Designing a nanobody against a bacterial DUF1858 protein

The target is a bacterial protein containing DUF1858, a domain of unknown function, and the sequence used here may be just one domain of it. The binding site combines short helices with neighboring loops, presenting hydrophobic side chains, acidic groups and exposed backbone.

Target sequence: MEFSGDTTLKEVMENEKSKAIMEKHIPGCSNSPMLKMGYSMSLELIASLPQAGISAETYQAILDDLSKL

The binder is a nanobody of 125 residues, whose variable loops are called CDR1, CDR2 and CDR3.

Starting design: QVQLVESGGGLVQAGGSLRLACIASGRTDSIRFMAWFRQAPGKEREFVAAIKWITGRTYYGESVKGRFTISRDNAKNTVYLQMNRLKPEDTAVYFCAALLRAGRRSDSEGGANFWGQGTQVTVSS

Structure prediction before any mutation:
């Protein structure tokens, strides 16, 4: 599966390799009730929301790792 | 730097329809997403729908998927939310948002997100 900022969080968390990348950069995300509220959002959309607390550096690192899959 | 004005809210019977509009003005050239959120009294703000401005790709919250449709008019910098088969549970203040960048940057004062004042939608049983 090819991953990008347009990929939904649901799709990312359903694949074991991409899920591991998310846990590496956002520890505990697999068990977060707040994450499930954003399940239908793209990665880019989630990263655009201030309550997600994701730095630009973290977002880019996730995309870089995902691109290597 | 971005001003957002919502319209189209009101009182409607369950099963009815409403169409919300949100007009963006100001420095709109960097908008990545236009989105709708809603907040009912005593509840947290909930994601409703979003559209990626350049591509038109849409995303919907699970509670509204199949009933609500987000669309855009690029020439007018306007996003719409068509709300069909409305339920009393849809009662909320609906907020338009313009989202300009992914990820918080340490060298900027905050997020690049702009919000309208909100428009009330009330669905009676």
């Amino acid at each position: 599966m090819e991953f990008s900022g347009d990929t939904t969080l649901k799709e990312v968390m359903e694949n074991e390799k991409s899920k591991a990348i998310m846990e590496k950069h956002i520890p505990g995300c697999s068990n977060s009730p707040m994450l499930k509220m954003g399940y239908s959002m793209s990665l880019e959309l989630i990263a655009s929301l201030p309550q997600a607390g994701i730095s630009a550096e973290t977002y880019q690192a996730i995309l870089d790792d995902l691109s290597k899959l | 730097q971005v001003q957002l004005v919502e319209s189209g809210g009101g009182l409607v019977q369950a099963g009815g329809s409403l169409r919300l509009a949100c007009i963006a003005s100001g420095r709109t050239d960097s908008i990545r997403f236009m989105a709708w959120f809603r907040q009912a009294p005593g509840k947290e703000r909930e994601f409703v729908a979003a559209i990626k401005w350049i591509t038109g790709r849409t995303y919907y919250g699970e509670s509204v998927k199949g009933r609500f449709t987000i669309s855009r008019d690029n020439a007018k910098n306007t996003v719409y939310l068509q709300m069909n088969r409305l339920k009393p549970e849809d009662t909320a203040v609906y907020f338009c948002a313009a989202l300009l960048r992914a990820g918080r940057r340490s060298d900027s004062e905050g997020g690049a997100n702009f919000w309208g004042q909100g428009t009330q939608v009330t669905v009676s049983s």

Numbering runs sequentially along each chain rather than following an antibody scheme. All structures and effects on binding described here are computed, and none is measured.

In the starting model, the binder's Arg32 and Lys52 form salt bridges with target Glu44, and Lys52 also pairs with target Asp6. Binder Phe33, Phe37, Phe47, Ala50 and Leu99 cover a hydrophobic patch made of target Met41, Leu45 and Leu49, while CDR3 runs alongside the target's backbone. Each variant is made from the best design so far and compared with it. Mutations always refer to the binder, and both chains happen to have a Tyr59.

Tyr59Ile, in CDR2, ranks lower than the starting design. The tyrosine hydrogen-bonds to the backbone of target Asp6 and lies against Thr8, Met41 and Ser42. Isoleucine, shorter and without a hydroxyl, reaches only target Leu45. Backbone hydrogen bonds from CDR3 to target Ala47, Ser48 and Ile54 also disappear, so the cost may extend well beyond the mutated site.

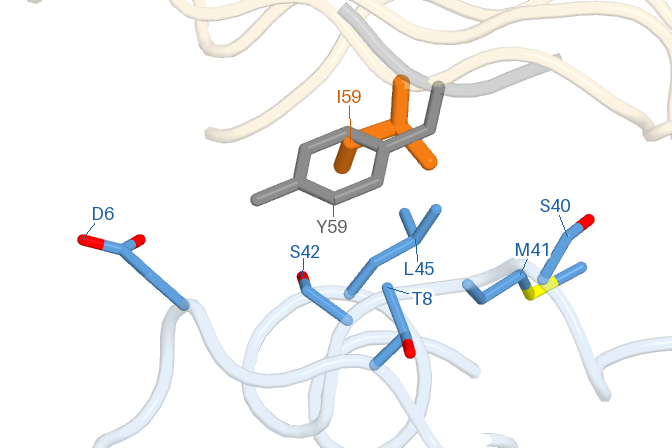
Tyr59Ile near target Asp6, Thr8, Met41 and Leu45, with the old side chain in gray, the new one in orange and target residues in blue. Each close-up shows one of several predicted models, with close polar atoms joined by dashes; the discussion ignores those that don't recur across predictions.

Arg105Met, in CDR3, leaves the ranking essentially unchanged. Arginine rests against target Ala56, whereas methionine finds no lasting partner. Neither that contact nor the positive charge seems to contribute much, and the starting design is kept.

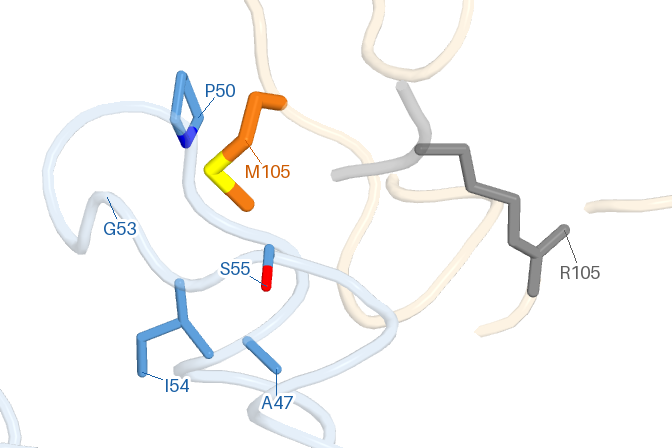
Arg105Met, with the old binder laid onto the new pose, near target Pro50, Gly53, Ile54 and Ser55.

Phe33Val+Arg101Tyr+Gly103Tyr is computed to be strongly unfavorable. Originally, Phe33 in CDR1 covers target Glu44 and Leu45, while Arg101 and Gly103 in CDR3 hydrogen-bond through their backbones to target Ser48 and Ala47. The variant cannot be placed reliably on the target. Lost hydrophobic cover and a crowded loop are both plausible causes, but the mutations cannot be judged separately.

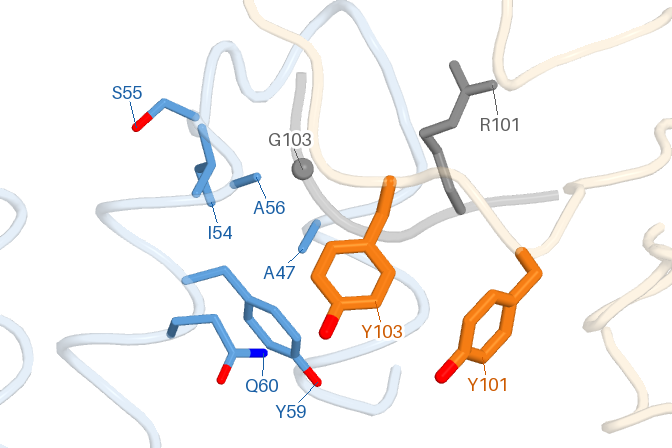
Gly103Tyr and Arg101Tyr, laid onto the earlier design's pose, near target Ala47, Ile54, Ala56 and Tyr59.

The calculation favors Ala102Pro, in CDR3. Proline keeps alanine's contacts with target Ala47 and Tyr59 and adds Glu44. Its ring restricts the backbone, which may hold the loop in a shape suited to this surface. Elsewhere, binder Tyr59 exchanges its contacts with target Asp6 and Thr8 for Leu45, and binder Arg57 stops resting on Asp6. This variant becomes the best design so far.

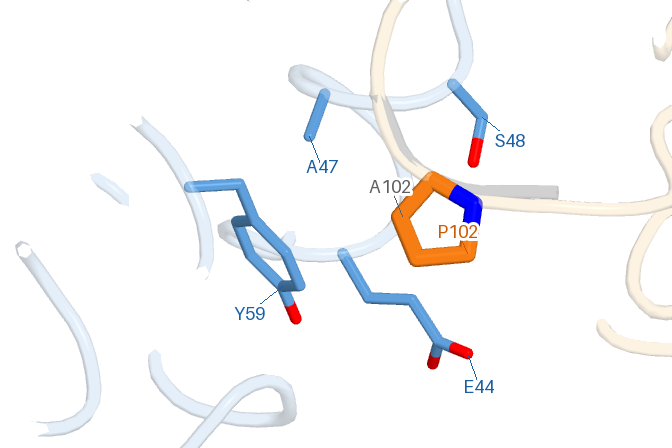
Ala102Pro beside target Glu44, Ala47, Ser48 and Tyr59.

Ser108Pro, further along CDR3, is disfavored by the calculation. Neither residue touches the target consistently, yet binder Arg104 loses its backbone hydrogen bonds to target Ile54 and Ala56. A proline here probably bends the loop in a way that disturbs the contacting segment.

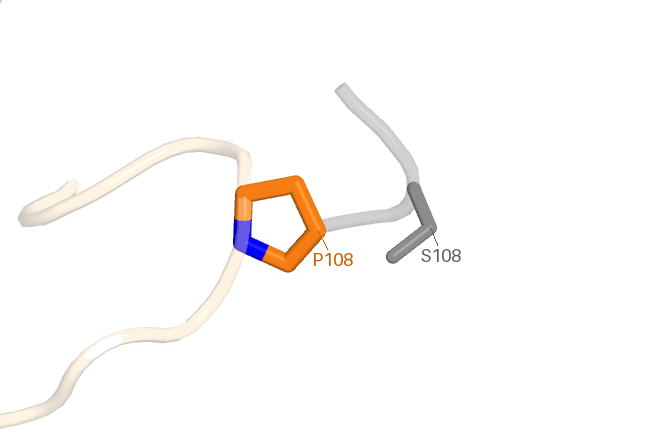
Ser108Pro, with the old binder laid onto the new pose and no target residue close enough to be drawn.

Asn113Val, near the end of CDR3, is computed to be about neutral. Asparagine's hydrogen bond to the backbone of target Ser48 gives way to nonpolar contact with Leu49 and Pro50. The binder's framework phenylalanines gain contacts, but its Tyr59 loses some and Gly103 lets go of target Ala47. Gains and losses appear to cancel, and the mutation is not kept.

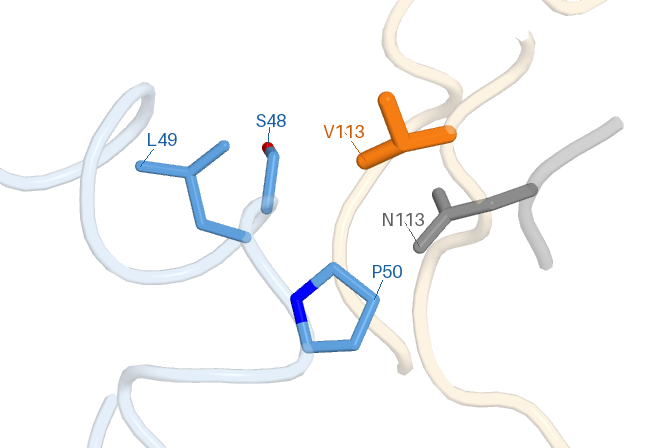
Asn113Val beside target Ser48, Leu49 and Pro50.

Arg32Tyr, in CDR1, ranks far lower. Tyrosine still touches and hydrogen-bonds to target Glu44, but a neutral side chain cannot replace the salt bridge. Binder Gly103 and Arg104 also lose their backbone pairing with the target. The charge pair likely helps anchor the whole arrangement.

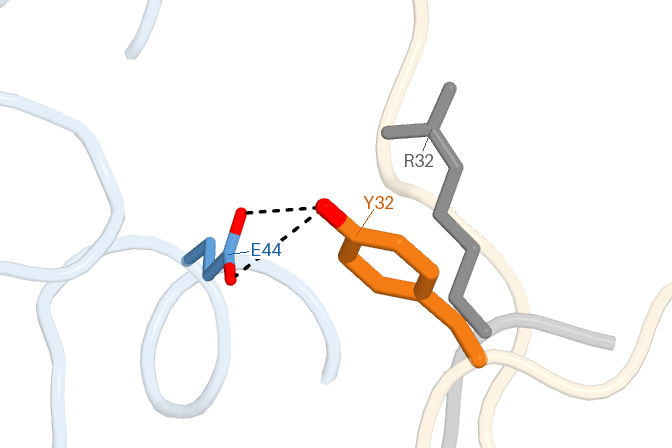
Arg32Tyr beside target Glu44.

Gly103Pro is computed to be unfavorable. Glycine's backbone hydrogen-bonds to that of target Ala47, whereas proline only grazes Ala47 and residues 54 to 56. The neighboring Arg104 loses its backbone bonds too. Proline has no amide hydrogen and cannot adopt many conformations open to glycine, either of which could matter in so close an approach.

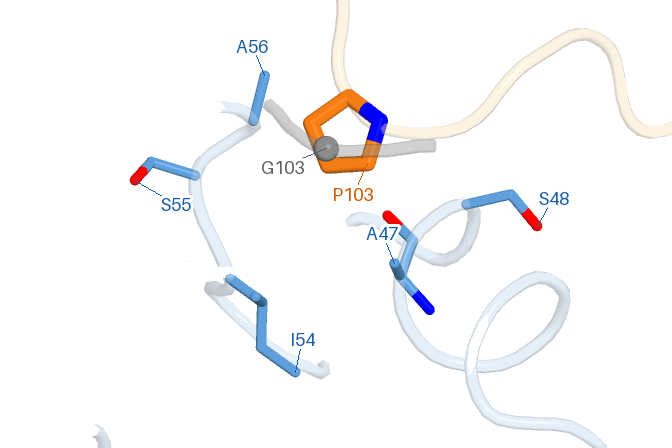
Gly103Pro near target Ala47, Ile54, Ser55 and Ala56.

Arg104Tyr+Asp107Gly+Gly111Pro, all in CDR3, makes no clear difference to the ranking. Tyrosine gives up arginine's hydrogen bond to target Gly53, but lies against Gly53, Ile54 and Ser55 and preserves the backbone pairing with Ile54 and Ala56. Positions 107 and 111 have no persistent target contact before or after. The combination is tolerated but is not carried forward.

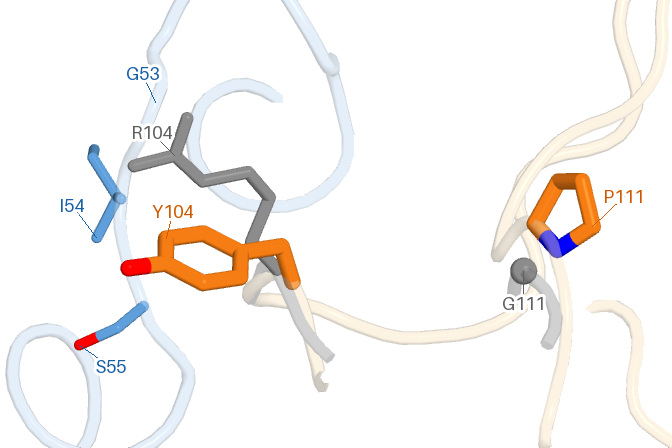
Arg104Tyr and Gly111Pro, with target Gly53, Ile54 and Ser55.

Asn113Arg is strongly disfavored. The hydrogen bond to target Ser48 goes with nothing to replace it, and binder Arg104 comes away from the backbone of Ile54 and Ala56. Since valine gives up the same Ser48 bond at no net cost, the likelier problem is a long, charged side chain beside the nonpolar Leu49 and Pro50 of the target.

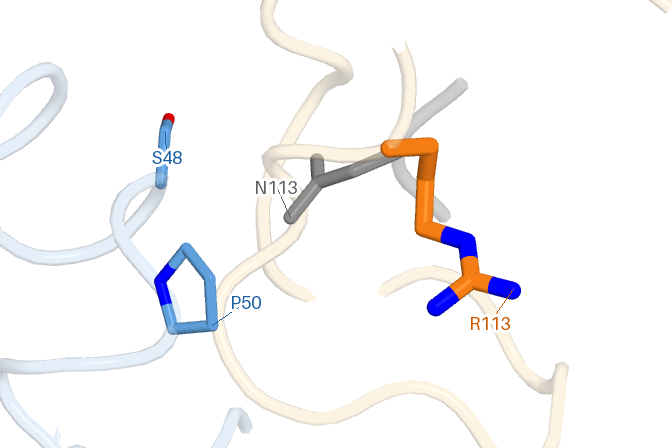
Asn113Arg near target Ser48 and Pro50.

With Pro102Ile+Arg104Lys+Asn113Leu, the ranking stays about where it was. The binder shifts, and positions 102 and 104 both lose their steady contacts with the target. Leucine replaces the Ser48 hydrogen bond with packing against target Leu49 and Pro50, and the framework contacts rearrange. These gains may offset the losses, though the contacts do not fully explain the result. The Ala102Pro design remains the best so far.

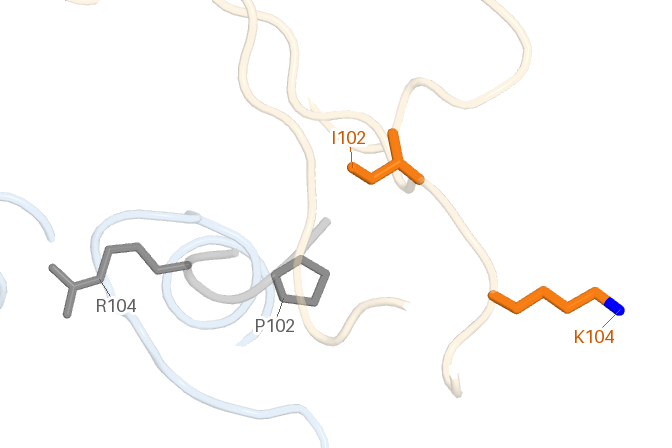
Arg104Lys and Pro102Ile, with the old binder laid onto the new pose and no target residue close enough to be drawn.

Tyr59Leu ranks lower. Leucine touches the same target residues as tyrosine does in the best design so far, namely Met41, Ser42 and Leu45. However, the binder moves, and Gly103 and Arg104 lose their backbone hydrogen bonds. As with isoleucine, the result suggests that hydrophobicity alone is insufficient and that the ring helps set the binder's orientation.

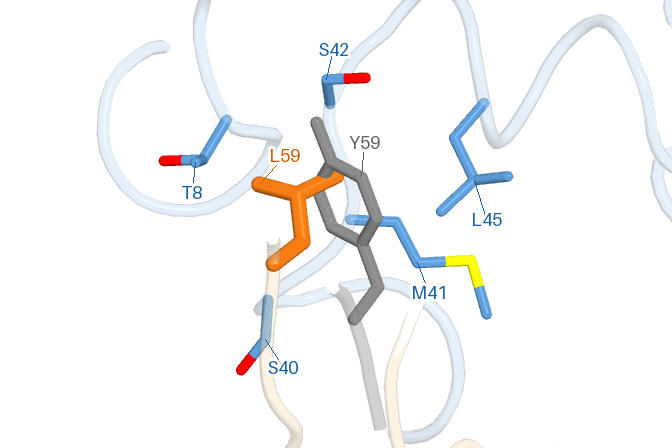
Tyr59Leu beside target Met41, Ser42 and Leu45.

The calculation disfavors Gly103Ser. The bond to target Ala47 is lost, and serine merely brushes Ala56. Binder Pro102 leaves target Glu44, and Arg104 loses its backbone pairing. Serine does have an amide hydrogen, so the explanation that fits both it and proline is that this position needs glycine's small size or conformational freedom.

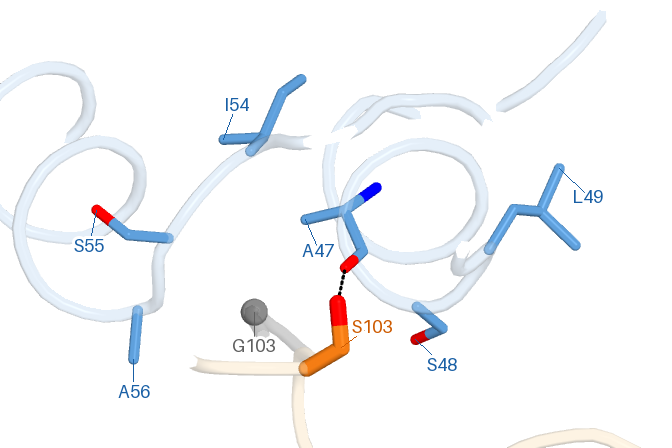
Gly103Ser near target Ala47, Ile54, Ser55 and Ala56.

Tyr59Arg is computed to be strongly unfavorable. Arginine hydrogen-bonds to the backbone of target Asp6 and touches Thr8, but abandons Met41, Ser42 and Leu45. The binder shifts, its Arg57 loses its own bond to Asp6, and CDR3 loses backbone bonds to Ala47 and Ile54. Reaching Asp6 is apparently no substitute for a flat, neutral ring at the edge of the hydrophobic patch.

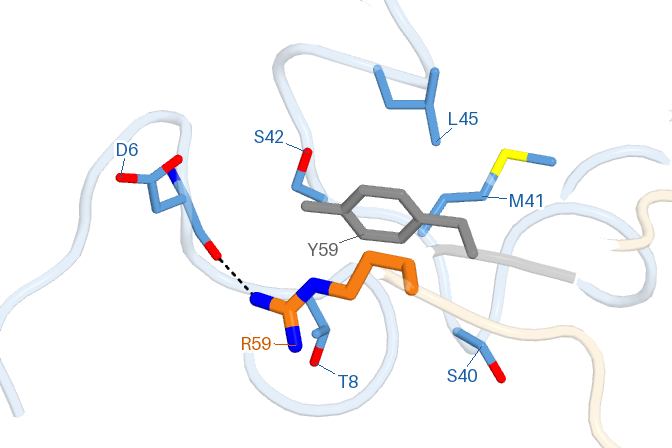
Tyr59Arg near target Asp6, Thr8, Met41 and Leu45.

Pro102Met ranks lower. Proline sits against target Glu44, Ala47 and Tyr59, while methionine touches only Ser48. The pose changes, and binder Ala50 and Tyr59 lose contact with target Leu45. A compact residue seems to fit this spot better, although isoleucine is tolerated in the company of other mutations.

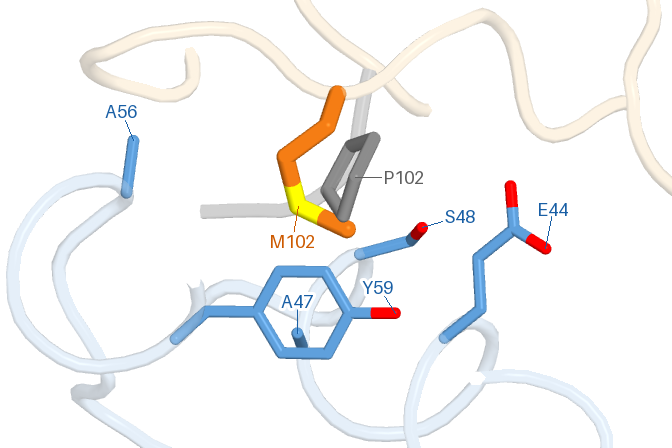
Pro102Met near target Glu44, Ala47, Ser48 and Tyr59.

Phe33Tyr+Tyr59Val+Gly103Leu is heavily disfavored by the calculation. No dependable pose emerges to replace the original contacts of Phe33 with target Leu45, Tyr59 with Met41 and Gly103 with Ala47. Other substitutions at positions 59 and 103 are unfavorable on their own, so this result says little about the added hydroxyl at position 33.

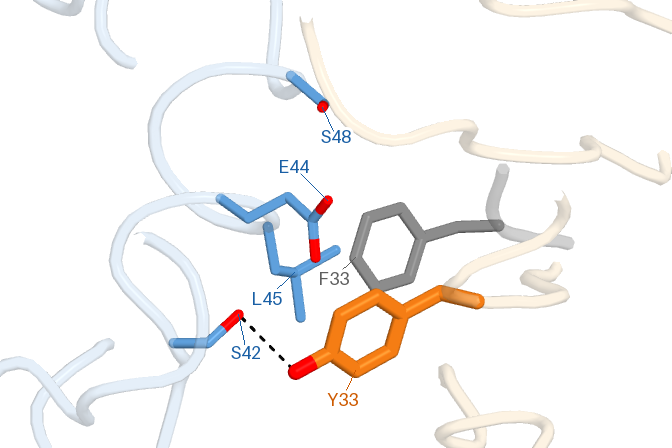
Phe33Tyr near target Ser42, Glu44, Leu45 and Ser48.

Phe33Lys+Tyr59Gln+Leu99Tyr ranks far lower. Here too the model settles on no convincing complex. Polar side chains replace the rings that cover target Leu45, and a bulkier residue replaces the CDR3 leucine lying against target Ser48. Poorer cover of the hydrophobic patch is a reasonable inference, but no single mutation can be blamed.

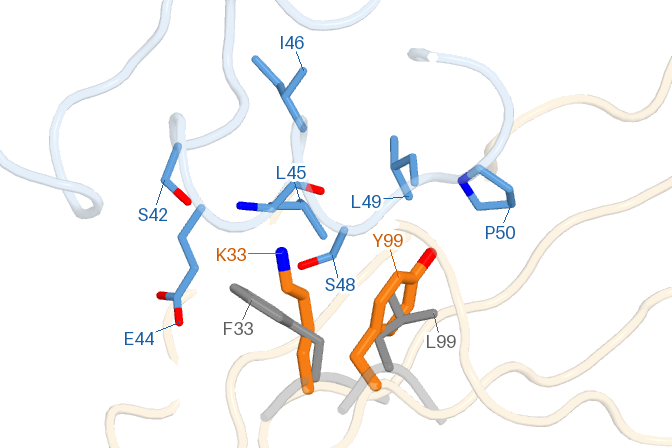
Phe33Lys and Leu99Tyr, laid onto the earlier design's pose, near target Glu44, Leu45, Ser48 and Leu49.

Arg104Tyr+Asp107Gly+Asn113Val is computed to be favorable. Tyrosine lies against target Gly53 and keeps the backbone bond to Ile54, though the hydrogen bonds to Gly53 and Ala56 go. Valine trades the Ser48 bond for contact with target Pro50, and position 107 still has no steady partner. Binder Phe37 and Phe47 gain target Met41 and Ser40, respectively, while binder Tyr59 leaves Met41 and Leu45. Each mutation has appeared earlier in a neutral variant, so the gain belongs to the combination, perhaps through a better fit of a less polar CDR3. All three are carried forward.

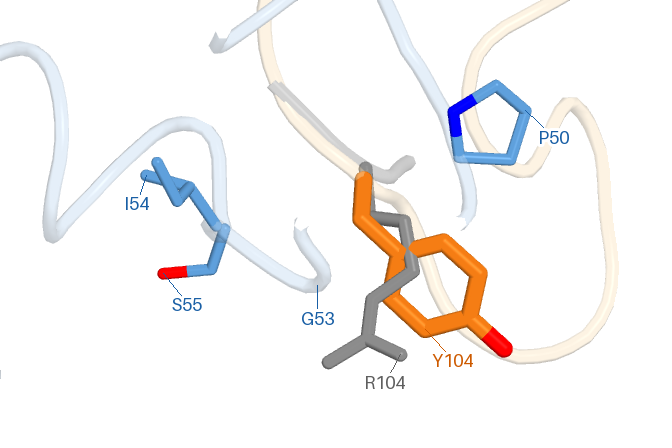
Arg104Tyr near target Pro50, Gly53, Ile54 and Ser55.

The best design overall is therefore Ala102Pro+Arg104Tyr+Asp107Gly+Asn113Val. It ranks far higher than the starting design, although its interface is predicted with only moderate confidence.

Final design: QVQLVESGGGLVQAGGSLRLACIASGRTDSIRFMAWFRQAPGKEREFVAAIKWITGRTYYGESVKGRFTISRDNAKNTVYLQMNRLKPEDTAVYFCAALLRPGYRSGSEGGAVFWGQGTQVTVSS

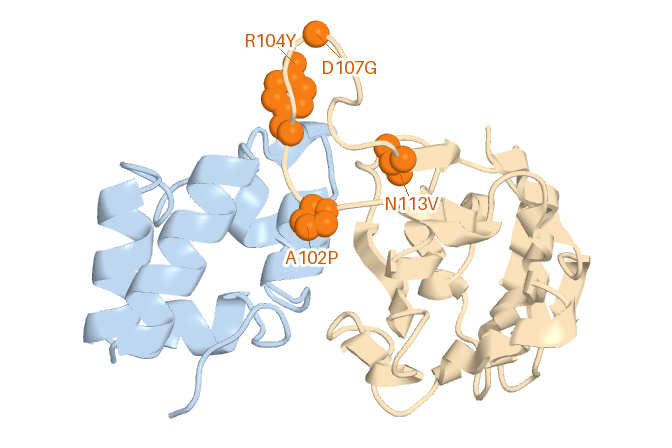
The final complex, with the target in pale blue, the binder in pale orange and side chains that differ from the start as orange spheres.

For this target, the predictions favor a binder that covers the hydrophobic patch of Met41, Leu45 and Leu49 and meets the adjacent acidic residues with positive charge. Binder Phe33, Phe37, Phe47, Ala50 and Leu99 supply the cover, though none is tested alone. Arg32 and Lys52 supply the charge, with direct support for keeping Arg32 opposite target Glu44. At binder position 59, tyrosine is preferred to every aliphatic or charged replacement tried singly.

In CDR3, the predictions favor a backbone that can pair with target Ala47, Ser48 and Ile54, with a compact proline at position 102 and glycine at 103. Tyrosine at 104, glycine at 107 and a small hydrophobic residue at 113 are favored together, while position 105 appears tolerant. The changes to avoid are removing the charge at 32, replacing the ring at 59, adding a side chain at 103, and placing methionine at 102, proline at 108 or arginine at 113. Most of these cost CDR3 some of its modelled backbone pairing, even from a distance, so each mutation needs to be judged across the whole interface.